# Tuning a nanobody against a helix-turn-helix protein

The target is a helix-turn-helix protein from Eubacteriales, or possibly one domain of it.

Target sequence: MNMNDILRNKRKALNLTQEQVASYLGITAPAVNKWEKGLSCPDITLLPALARLLKTDPNTLLCFEENLSDQEIGVFLNEVSTAIKSDSFQRGFFLAMEQIREYPRCGKLKHSLALVLEGGLLTANLTEDECQKFTLQIDRL

Starting nanobody, numbered sequentially rather than by an antibody scheme: EVQLVESGGGLVQTGDSLRLSCAASGSTSGIDSVAWFRQAPGKQRELVARVVLDIFEEYADFAKVRFTISRDTAKQTVYLQMSSLRPEDTAVYYCAVLQGRRYYWGQGTQVTVSS

Co-folded model of the target and the binder:
């Protein structure tokens, strides 16, 4: 789905006219119409106000998807697993959180990392308190 | 809940091959990871191999070359193909699955490798 489709769908879902959007943003209705036809894009400085008006976020408007391939995800999972084996569970957990922060909208990466960390807890040399703390953090993923 | 039953263990000689099977029954949807663990007498349970979402496979160092984990989702069965077996591979082998972020375990199957 492209930005023009998202803009049109979100505007219509809120029962807003192109003129109402234009008025809110301080621009012309023909400009909004060009956006929705895919003939131009909103100025980047308008995205926060546009997202607020359409009750969405800038990443959704930009069609920002963090689509990692299975191969790319596999590399990240291997890095975490290797860190657990060669260093510590804590190091692997830290690395996994860094990877999630870099790709916060990739649900498959987040889910896959949670599974690797659950497995790592089974063989980790952790105190009972540490294991419980990590279990809670992993469950939130 | 998922229920796991291992089979295929037994007494074999050094150098032999053996295929372990783990039949999954009951509620088998949502199994995100499958694994084999083993526990030798007087030792802690250790990972042999696992698969995560069919995108990541991990083997213990002792298993990298000699063992292969696989899954047949149509049969709801997890396999461990073991080759070039050695006396130090003697252990109870446990099948495990990760379903709904919880581990479920089979009862284990004994593998004994004689000299």
């Amino acid at each position: 789905m492209n930005m023009n489709d998202i803009l049109r769908n979100k505007r219509k879902a809120l029962n807003l006219t192109q003129e109402q959007v234009a008025s809110y943003l301080g621009i012309t209705a023909p400009a909004v119409n060009k956006w929705e036809k895919g003939l131009s894009c909103p100025d980047i400085t308008l995205l926060p106000a546009l997202a607020r008006l359409l009750k969405t976020d800038p990443n959704t408007l930009l069609c920002f998807e963090e689509n990692l391939s299975d191969q790319e995800i596999g590399v990240f999972l291997n890095e975490v697993s290797t860190a657990i084996k060669s260093d510590s569970f804590q190091r692997g957990f830290f690395l996994a959180m860094e990877q999630i922060r870099e790709y916060p909208r990739c649900g498959k990466l987040k889910h896959s990392l949670a599974l690797v960390l659950e497995g790592g807890l089974l063989t980790a040399n952790l105190t009972e308190d540490e294991c419980q703390k990590f279990t809670l953090q992993i469950d939130r993923l | 809940e998922v229920q796991l039953v291992e089979s295929g263990g037994g007494l074999v000689q050094t150098g032999d091959s053996l295929r372990l099977s783990c039949a999954a029954s009951g509620s088998t949807s949502g199994i995100d990871s499958v694994a084999w663990f083993r526990q030798a007498p007087g030792k802690q349970r250790e990972l042999v191999a696992r698969v995560v979402l069919d995108i990541f496979e991990e083997y213990a160092d002792f298993a990298k070359v000699r063992f292969t984990i696989s899954r047949d989702t149509a049969k709801q069965t997890v396999y461990l193909q073991m080759s070039s077996l050695r006396p130090e591979d003697t252990a109870v082998y446990y099948c495990a699955v990760l379903q709904g972020r919880r581990y479920y375990w089979g009862q284990g199957t004994q593998v004994t490798v004689s000299s």

Every structure and effect on binding here is a computed estimate, presumably reasonable but not measured.

## E58D and L98A

The binder's Glu58 hydrogen-bonds to target Ser81, and its Leu98 rests against target Leu115 and Glu118. What happens when both shrink?

The pair comes out ahead in the prediction and is carried forward. Asp58 keeps the hydrogen bond and adds a salt bridge to target Lys85, while Ala98 only grazes Leu115. The new charge pairing may help, though neither change is tested alone.

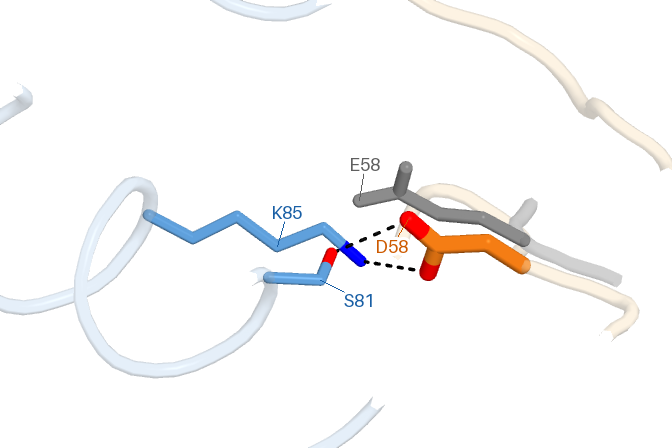
E58D beside target Ser81 and Lys85, with the old side chain gray, the new one orange and target residues blue. Only one of the repeated predictions is pictured each time, with dashes for its possible hydrogen bonds; only those that persist from model to model count as bonds in the text.

## R50M and D58Y

The binder's Arg50 hydrogen-bonds to the backbone of target Val116, and its Asp58 engages target Ser81 and Lys85. Can uncharged residues stand in?

This variant scores far below the best design so far and is dropped. It cannot be reliably placed on the target, so lost polar bonds are only a plausible explanation.

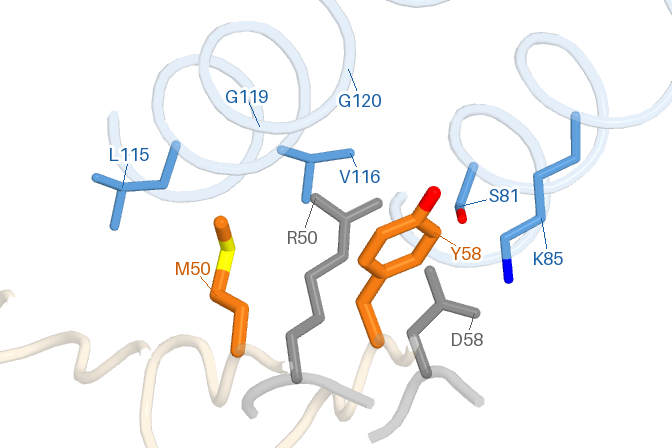
R50M and D58Y near target Ser81, Lys85 and Val116.

## D58L and Y103F

The binder's Tyr103 lies across target Glu118, Gly119 and Leu122 and hydrogen-bonds to the backbone of Leu115. What if it loses its hydroxyl while binder Asp58, the partner of target Ser81 and Lys85, becomes leucine?

The result is expected to be a much weaker binder and is set aside. Phe103 keeps the ring contacts, and Leu58 meets target Leu77 and Asn78. Neither side chain can form the earlier polar bonds, which probably contributes.

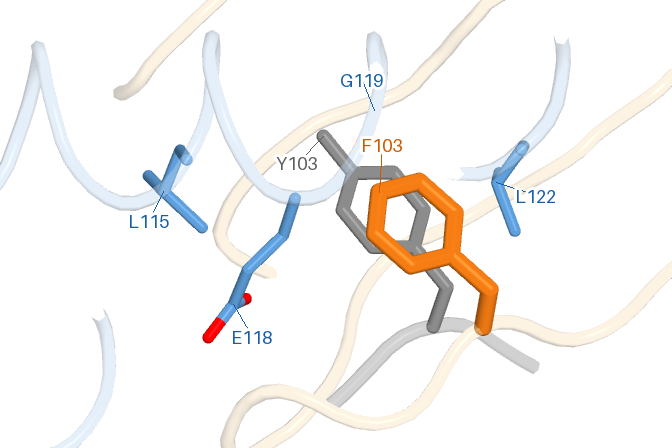
Y103F with target Leu115, Glu118, Gly119 and Leu122.

## Y103S

Can serine, a hydroxyl without a ring, replace the binder's Tyr103 against target Leu115, Glu118, Gly119 and Leu122?

The change is predicted to be strongly deleterious, so tyrosine stays. No dependable binding arrangement emerges. A glycine such as target Gly119 leaves a helix surface open to a broad ring, and serine is probably too small to cover it.

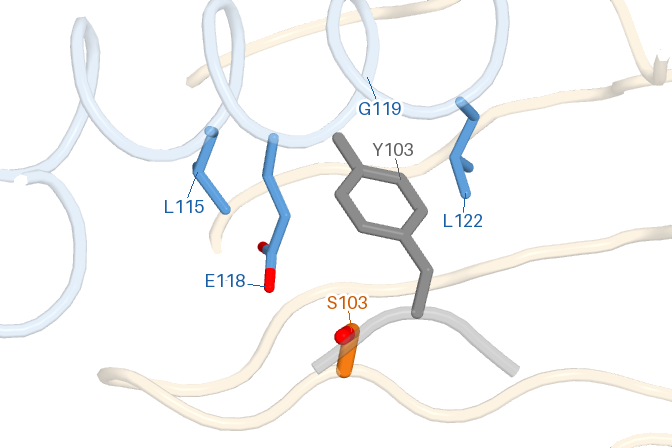
Y103S near target Glu118, Gly119 and Leu122.

## G100T and R101H

The binder's Gly100 brushes target His111 and Leu115. Its Arg101 contacts target His111 and Ala114, hydrogen-bonding to His111 and the backbones of Ile138 and Leu141. How do threonine and histidine fare?

They come out behind in the prediction and are not kept. Thr100 finds no lasting contact, and His101 bonds to target Glu118 instead. Histidine may lack the reach for arginine's partners, though losing glycine's flexibility could also matter.

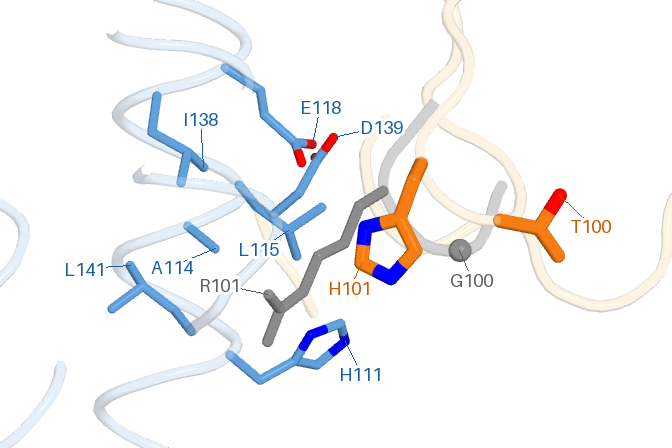
G100T and R101H with target His111, Glu118, Ile138 and Leu141.

## F56W and Y103W

The binder's Phe56 sits against target Leu77, Asn78, Ser81 and Val116, and its Tyr103 covers target Glu118, Gly119 and Leu122. What do larger rings do?

The pair is predicted to bind better and becomes the best design so far. Trp56 additionally reaches target Gly74. Trp103 covers the same patch as tyrosine but hydrogen-bonds to Glu118 in place of the target's Leu115 backbone, and binder Arg101 gains a salt bridge to Glu118. Broader packing and new polar bonds may both contribute.

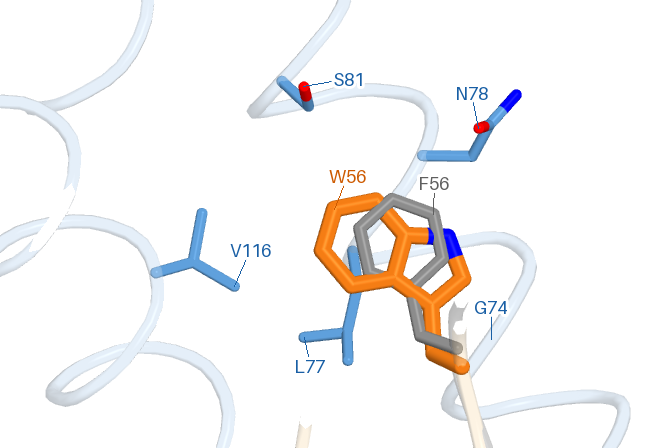
F56W among target Gly74, Leu77, Asn78, Ser81 and Val116.

## R50I and G100I

The binder's Arg50 touches target Val116 and bonds to its backbone, while binder Gly100 skims target His111 and Leu115. Does isoleucine suit these places?

The variant scores below the best design so far and is discarded. Neither isoleucine holds a steady contact with the target, so the added hydrophobic bulk apparently does little to repay the lost bond.

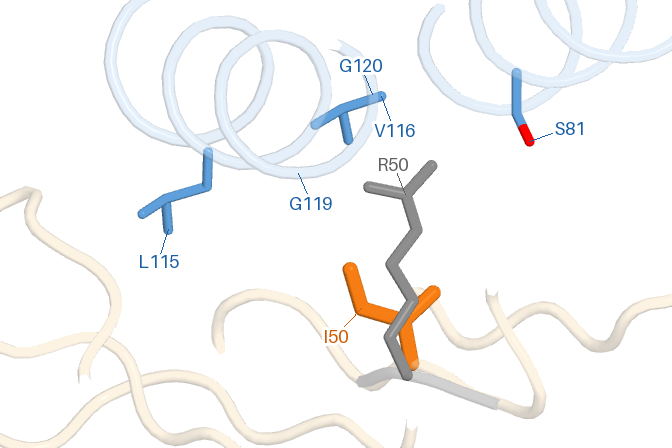
R50I near target Leu115, Val116 and Gly119.

## I55V and Y59I

The binder's Ile55 contacts target Asp70, Ile73 and Lys108, and the backbone of its Tyr59 bonds to target Lys85. What follows from trimming both side chains?

Predicted binding is worse, and neither change is kept. Val55 retains only Asp70, and Ile59 loses steady contact with the target. Either loss could account for the decline.

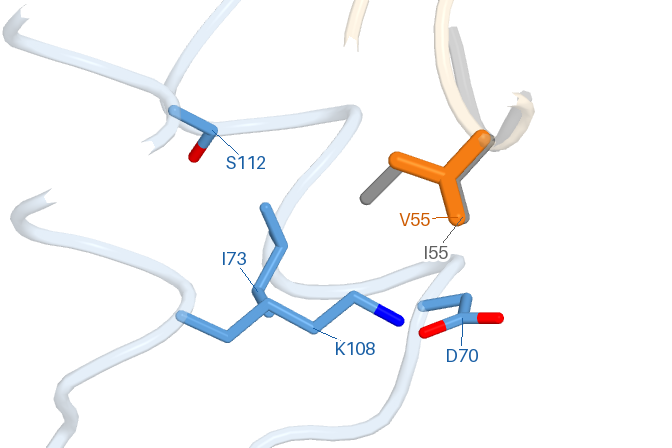
I55V with target Asp70, Ile73 and Lys108.

## I55Q and W56E

The binder's Ile55 and Trp56 meet a mixed target surface, including nonpolar Ile73, Leu77 and Val116 and polar Asp70, Asn78 and Ser81. Would polar side chains fit?

The pair falls far behind in the prediction and is dropped. Gln55 touches target Asp70, Gln71 and Gly74, and Glu56 bonds to Ser81, but binder Arg50 loses its hold on Val116. The new bond probably cannot make up for poorer hydrophobic burial.

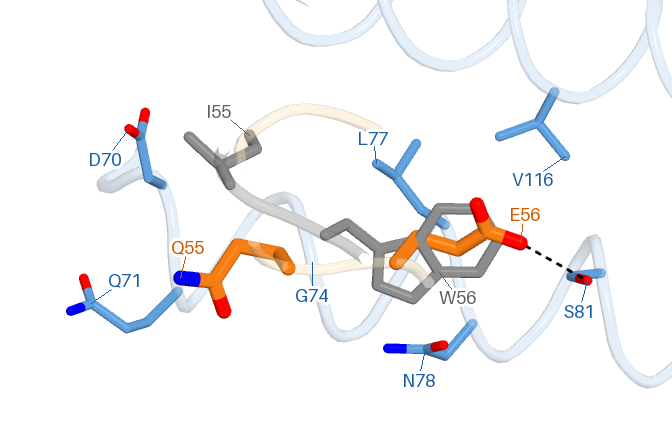
I55Q and W56E with target Asp70, Leu77, Ser81 and Val116.

## Y59L and R101Q

The binder's Arg101 now contacts target His111 and Ala114, pairs with Glu118 and bonds to the Ile138 backbone. What if it becomes glutamine while binder Tyr59, whose backbone bonds to target Lys85, becomes leucine?

This is expected to be a weaker binder and is not retained. Gln101 only grazes target Glu118 and Asp139, Leu59 hardly meets Lys85, and binder Trp103 loses its bond to Glu118. Removing the positive charge is a likely contributor.

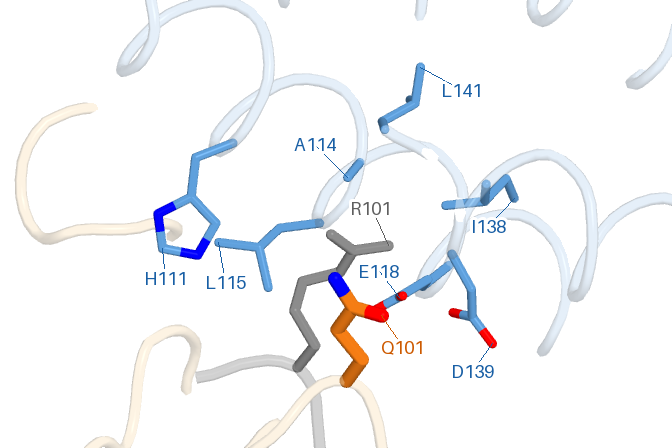
R101Q near target His111, Glu118 and Asp139.

## S33L

The binder's Ser33 lies against target Leu115. How does leucine compare?

It is predicted to be beneficial and joins the best design so far. Leu33 touches the same residue, although a few contacts elsewhere lapse. A nonpolar side chain probably buries Leu115 more effectively than a small hydroxyl does.

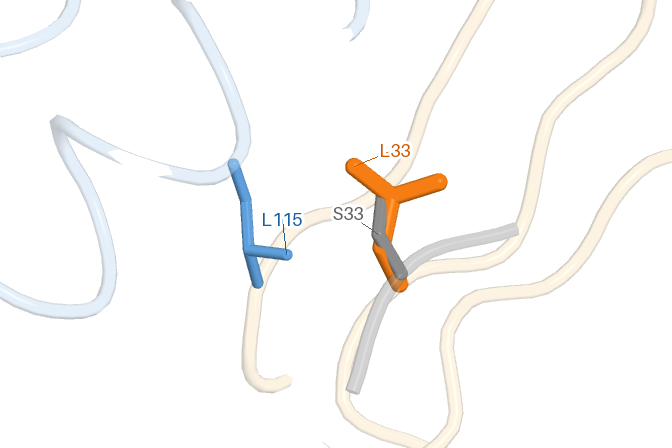
S33L beside target Leu115.

## G100R and R101F

The binder's Gly100 lightly touches target His111 and Leu115, and its Arg101 bonds to target Glu118 and Ile138. Can arginine move back one position, with phenylalanine taking its place?

The variant scores far below the best design so far and is rejected. Phe101 lies against target His111, Ala114, Leu115 and Glu118, but Arg100 finds no stable partner. Ring packing seemingly does not replace the salt bridge and backbone bond.

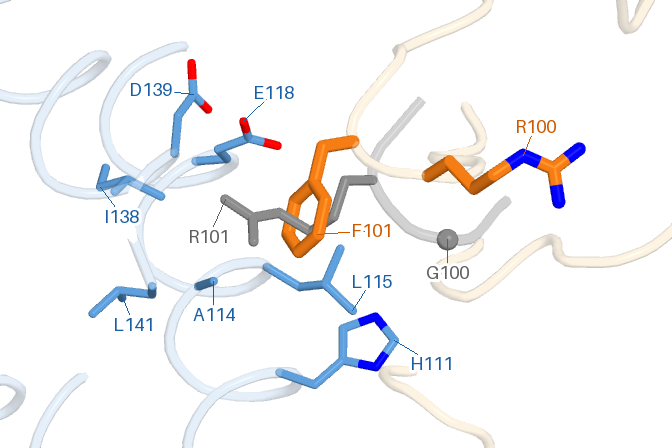
G100R and R101F with target His111, Ala114, Leu115 and Glu118.

## V52I

The binder's Val52 touches target Leu77 and Ser112. Does one more carbon matter?

The change is predicted to be roughly neutral, so valine stays. Ile52 keeps Ser112 and exchanges Leu77 for target Leu115 and Val116, apparently an even trade.

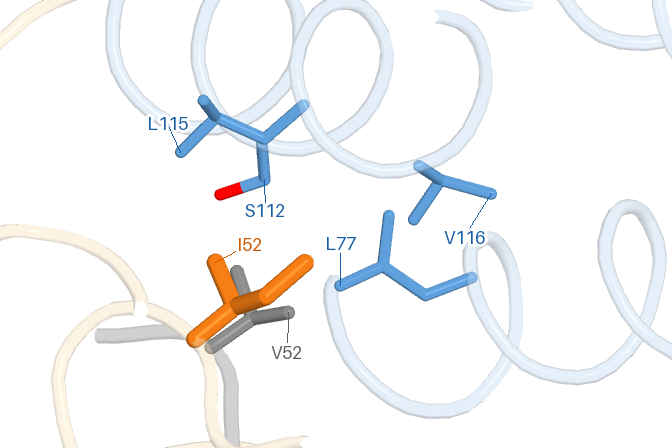
V52I among target Leu77, Ser112, Leu115 and Val116.

## L33I and R101K

The binder's Leu33 covers target Leu115, while its Arg101 spans target His111, Ala114, Glu118 and Ile138. Are close chemical relatives interchangeable here?

The pair is predicted to bind much worse and is dropped. The modelled complex is too uncertain to explain why. Lysine keeps the charge but lacks arginine's flat hydrogen-bonding group, and isoleucine branches nearer the backbone; either difference might matter.

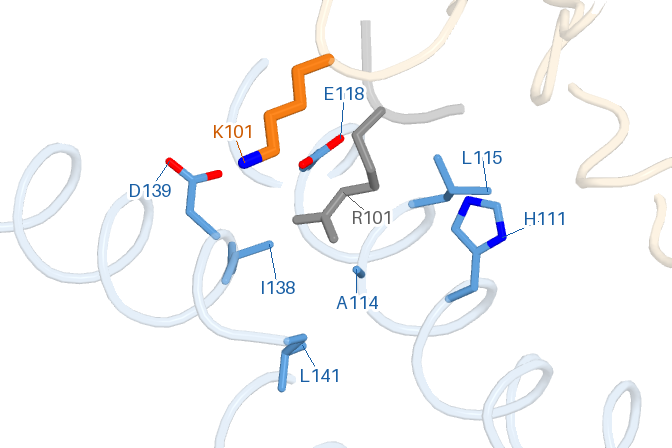
R101K near target His111, Ala114, Glu118 and Ile138.

## A98P

The binder's Ala98 makes only glancing contact with target Leu115. What does proline do there?

It comes out far behind in the prediction, and alanine remains. Pro98 brushes target Leu115 and Glu118, which explains little. Proline's constrained backbone may distort the loop, consistent with binder Arg101 losing contact with target His111.

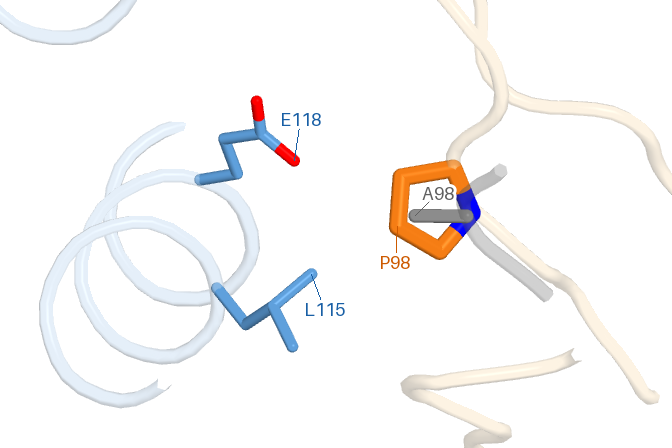
A98P near target Leu115 and Glu118, with the old binder overlaid on the new pose.

## V52I and Y59L

The binder's Val52 meets target Leu77 and Ser112, and its Tyr59 backbone bonds to target Lys85. What happens when both change?

The variant scores about level with the best design so far, which stays in place. Ile52 makes the same trade as before, and Leu59 preserves the backbone bond. That bond evidently needs no ring, which points toward R101Q as the cause of the earlier decline with Y59L.

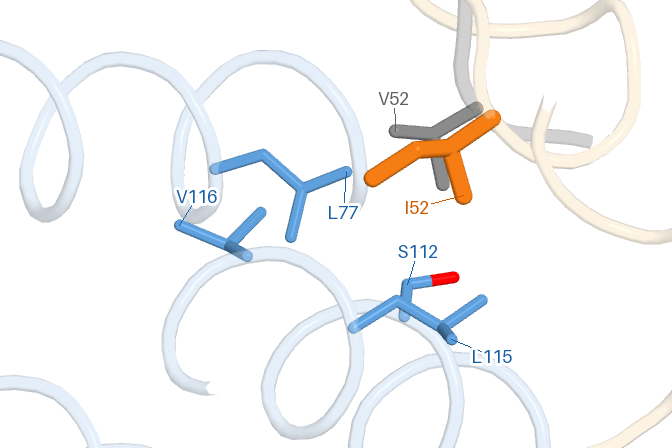
V52I with target Leu77, Ser112, Leu115 and Val116.

## R50Y

The binder's Arg50 both leans on target Val116 and hydrogen-bonds to its backbone. Can tyrosine do that job?

The change is predicted to be deleterious, so arginine stays. Tyr50 still touches Val116 but makes no bond to it. With nothing else changed, this suggests that arginine's hydrogen bond or charge matters beyond simple contact.

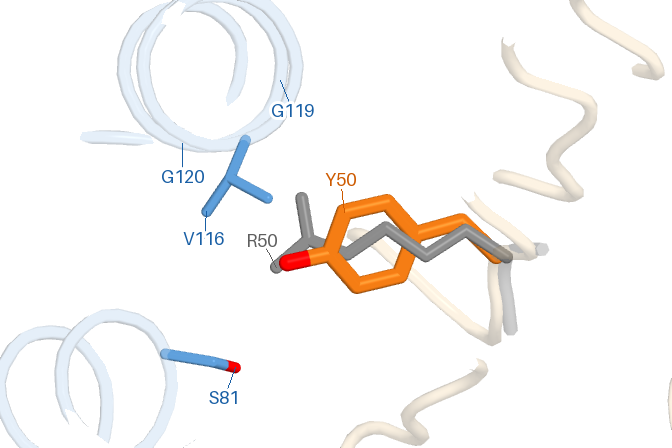
R50Y near target Ser81, Val116, Gly119 and Gly120.

## R50F and R101I

The binder's Arg50 bonds to target Val116, and its Arg101 to target Glu118 and Ile138. What if both become hydrophobic?

The result is expected to be a far weaker binder and is discarded. It has no trustworthy placement from which to read contacts, but neither new side chain can donate a hydrogen bond, a plausible cause.

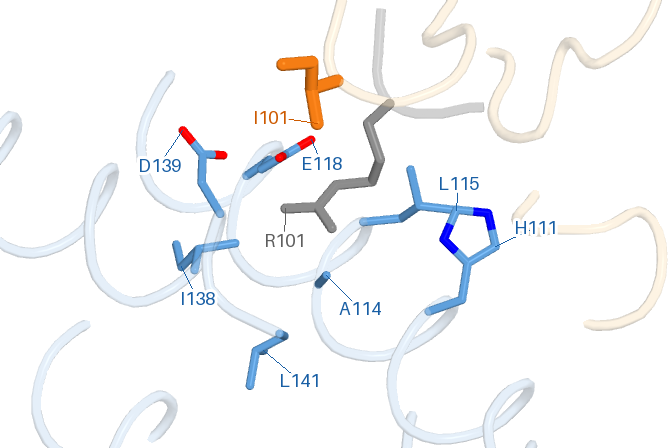
R101I near target His111, Glu118 and Ile138.

## The resulting design and what the predictions favor

The best design overall carries S33L, F56W, E58D, L98A and Y103W. It scores far above the starting nanobody, and its interface is predicted with confidence.

Final sequence: EVQLVESGGGLVQTGDSLRLSCAASGSTSGIDLVAWFRQAPGKQRELVARVVLDIWEDYADFAKVRFTISRDTAKQTVYLQMSSLRPEDTAVYYCAVAQGRRWYWGQGTQVTVSS

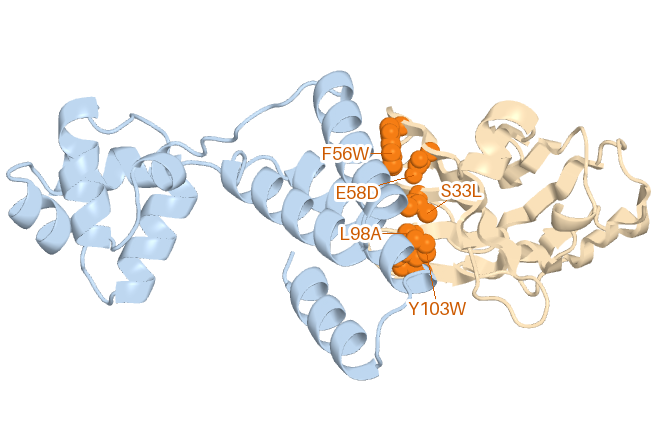
The final complex, with the target pale blue, the binder pale orange and side chains that differ from the start as orange spheres.

The predictions favor large aromatic rings at binder positions 56 and 103, the first over target Leu77 and Val116 and the second over target Gly119 and Leu122. They also favor nonpolar support from binder Leu33 against target Leu115, and probably from binder Ile55 against target Ile73.

Around that packing, they favor well-placed charged groups: binder Arg50 at the target's Val116 backbone, binder Asp58 at target Ser81 and Lys85, and binder Arg101 at target Glu118 and the Ile138 backbone. The evidence for positions 55, 56, 58 and 101 comes only from paired changes.

The binder appears to tolerate isoleucine at 52 and, alongside it, leucine at 59. The predictions argue against replacing either arginine, putting serine at 103 or proline at 98, and making 55 and 56 polar together. Keeping binder Gly100 also looks prudent, though it never changes alone.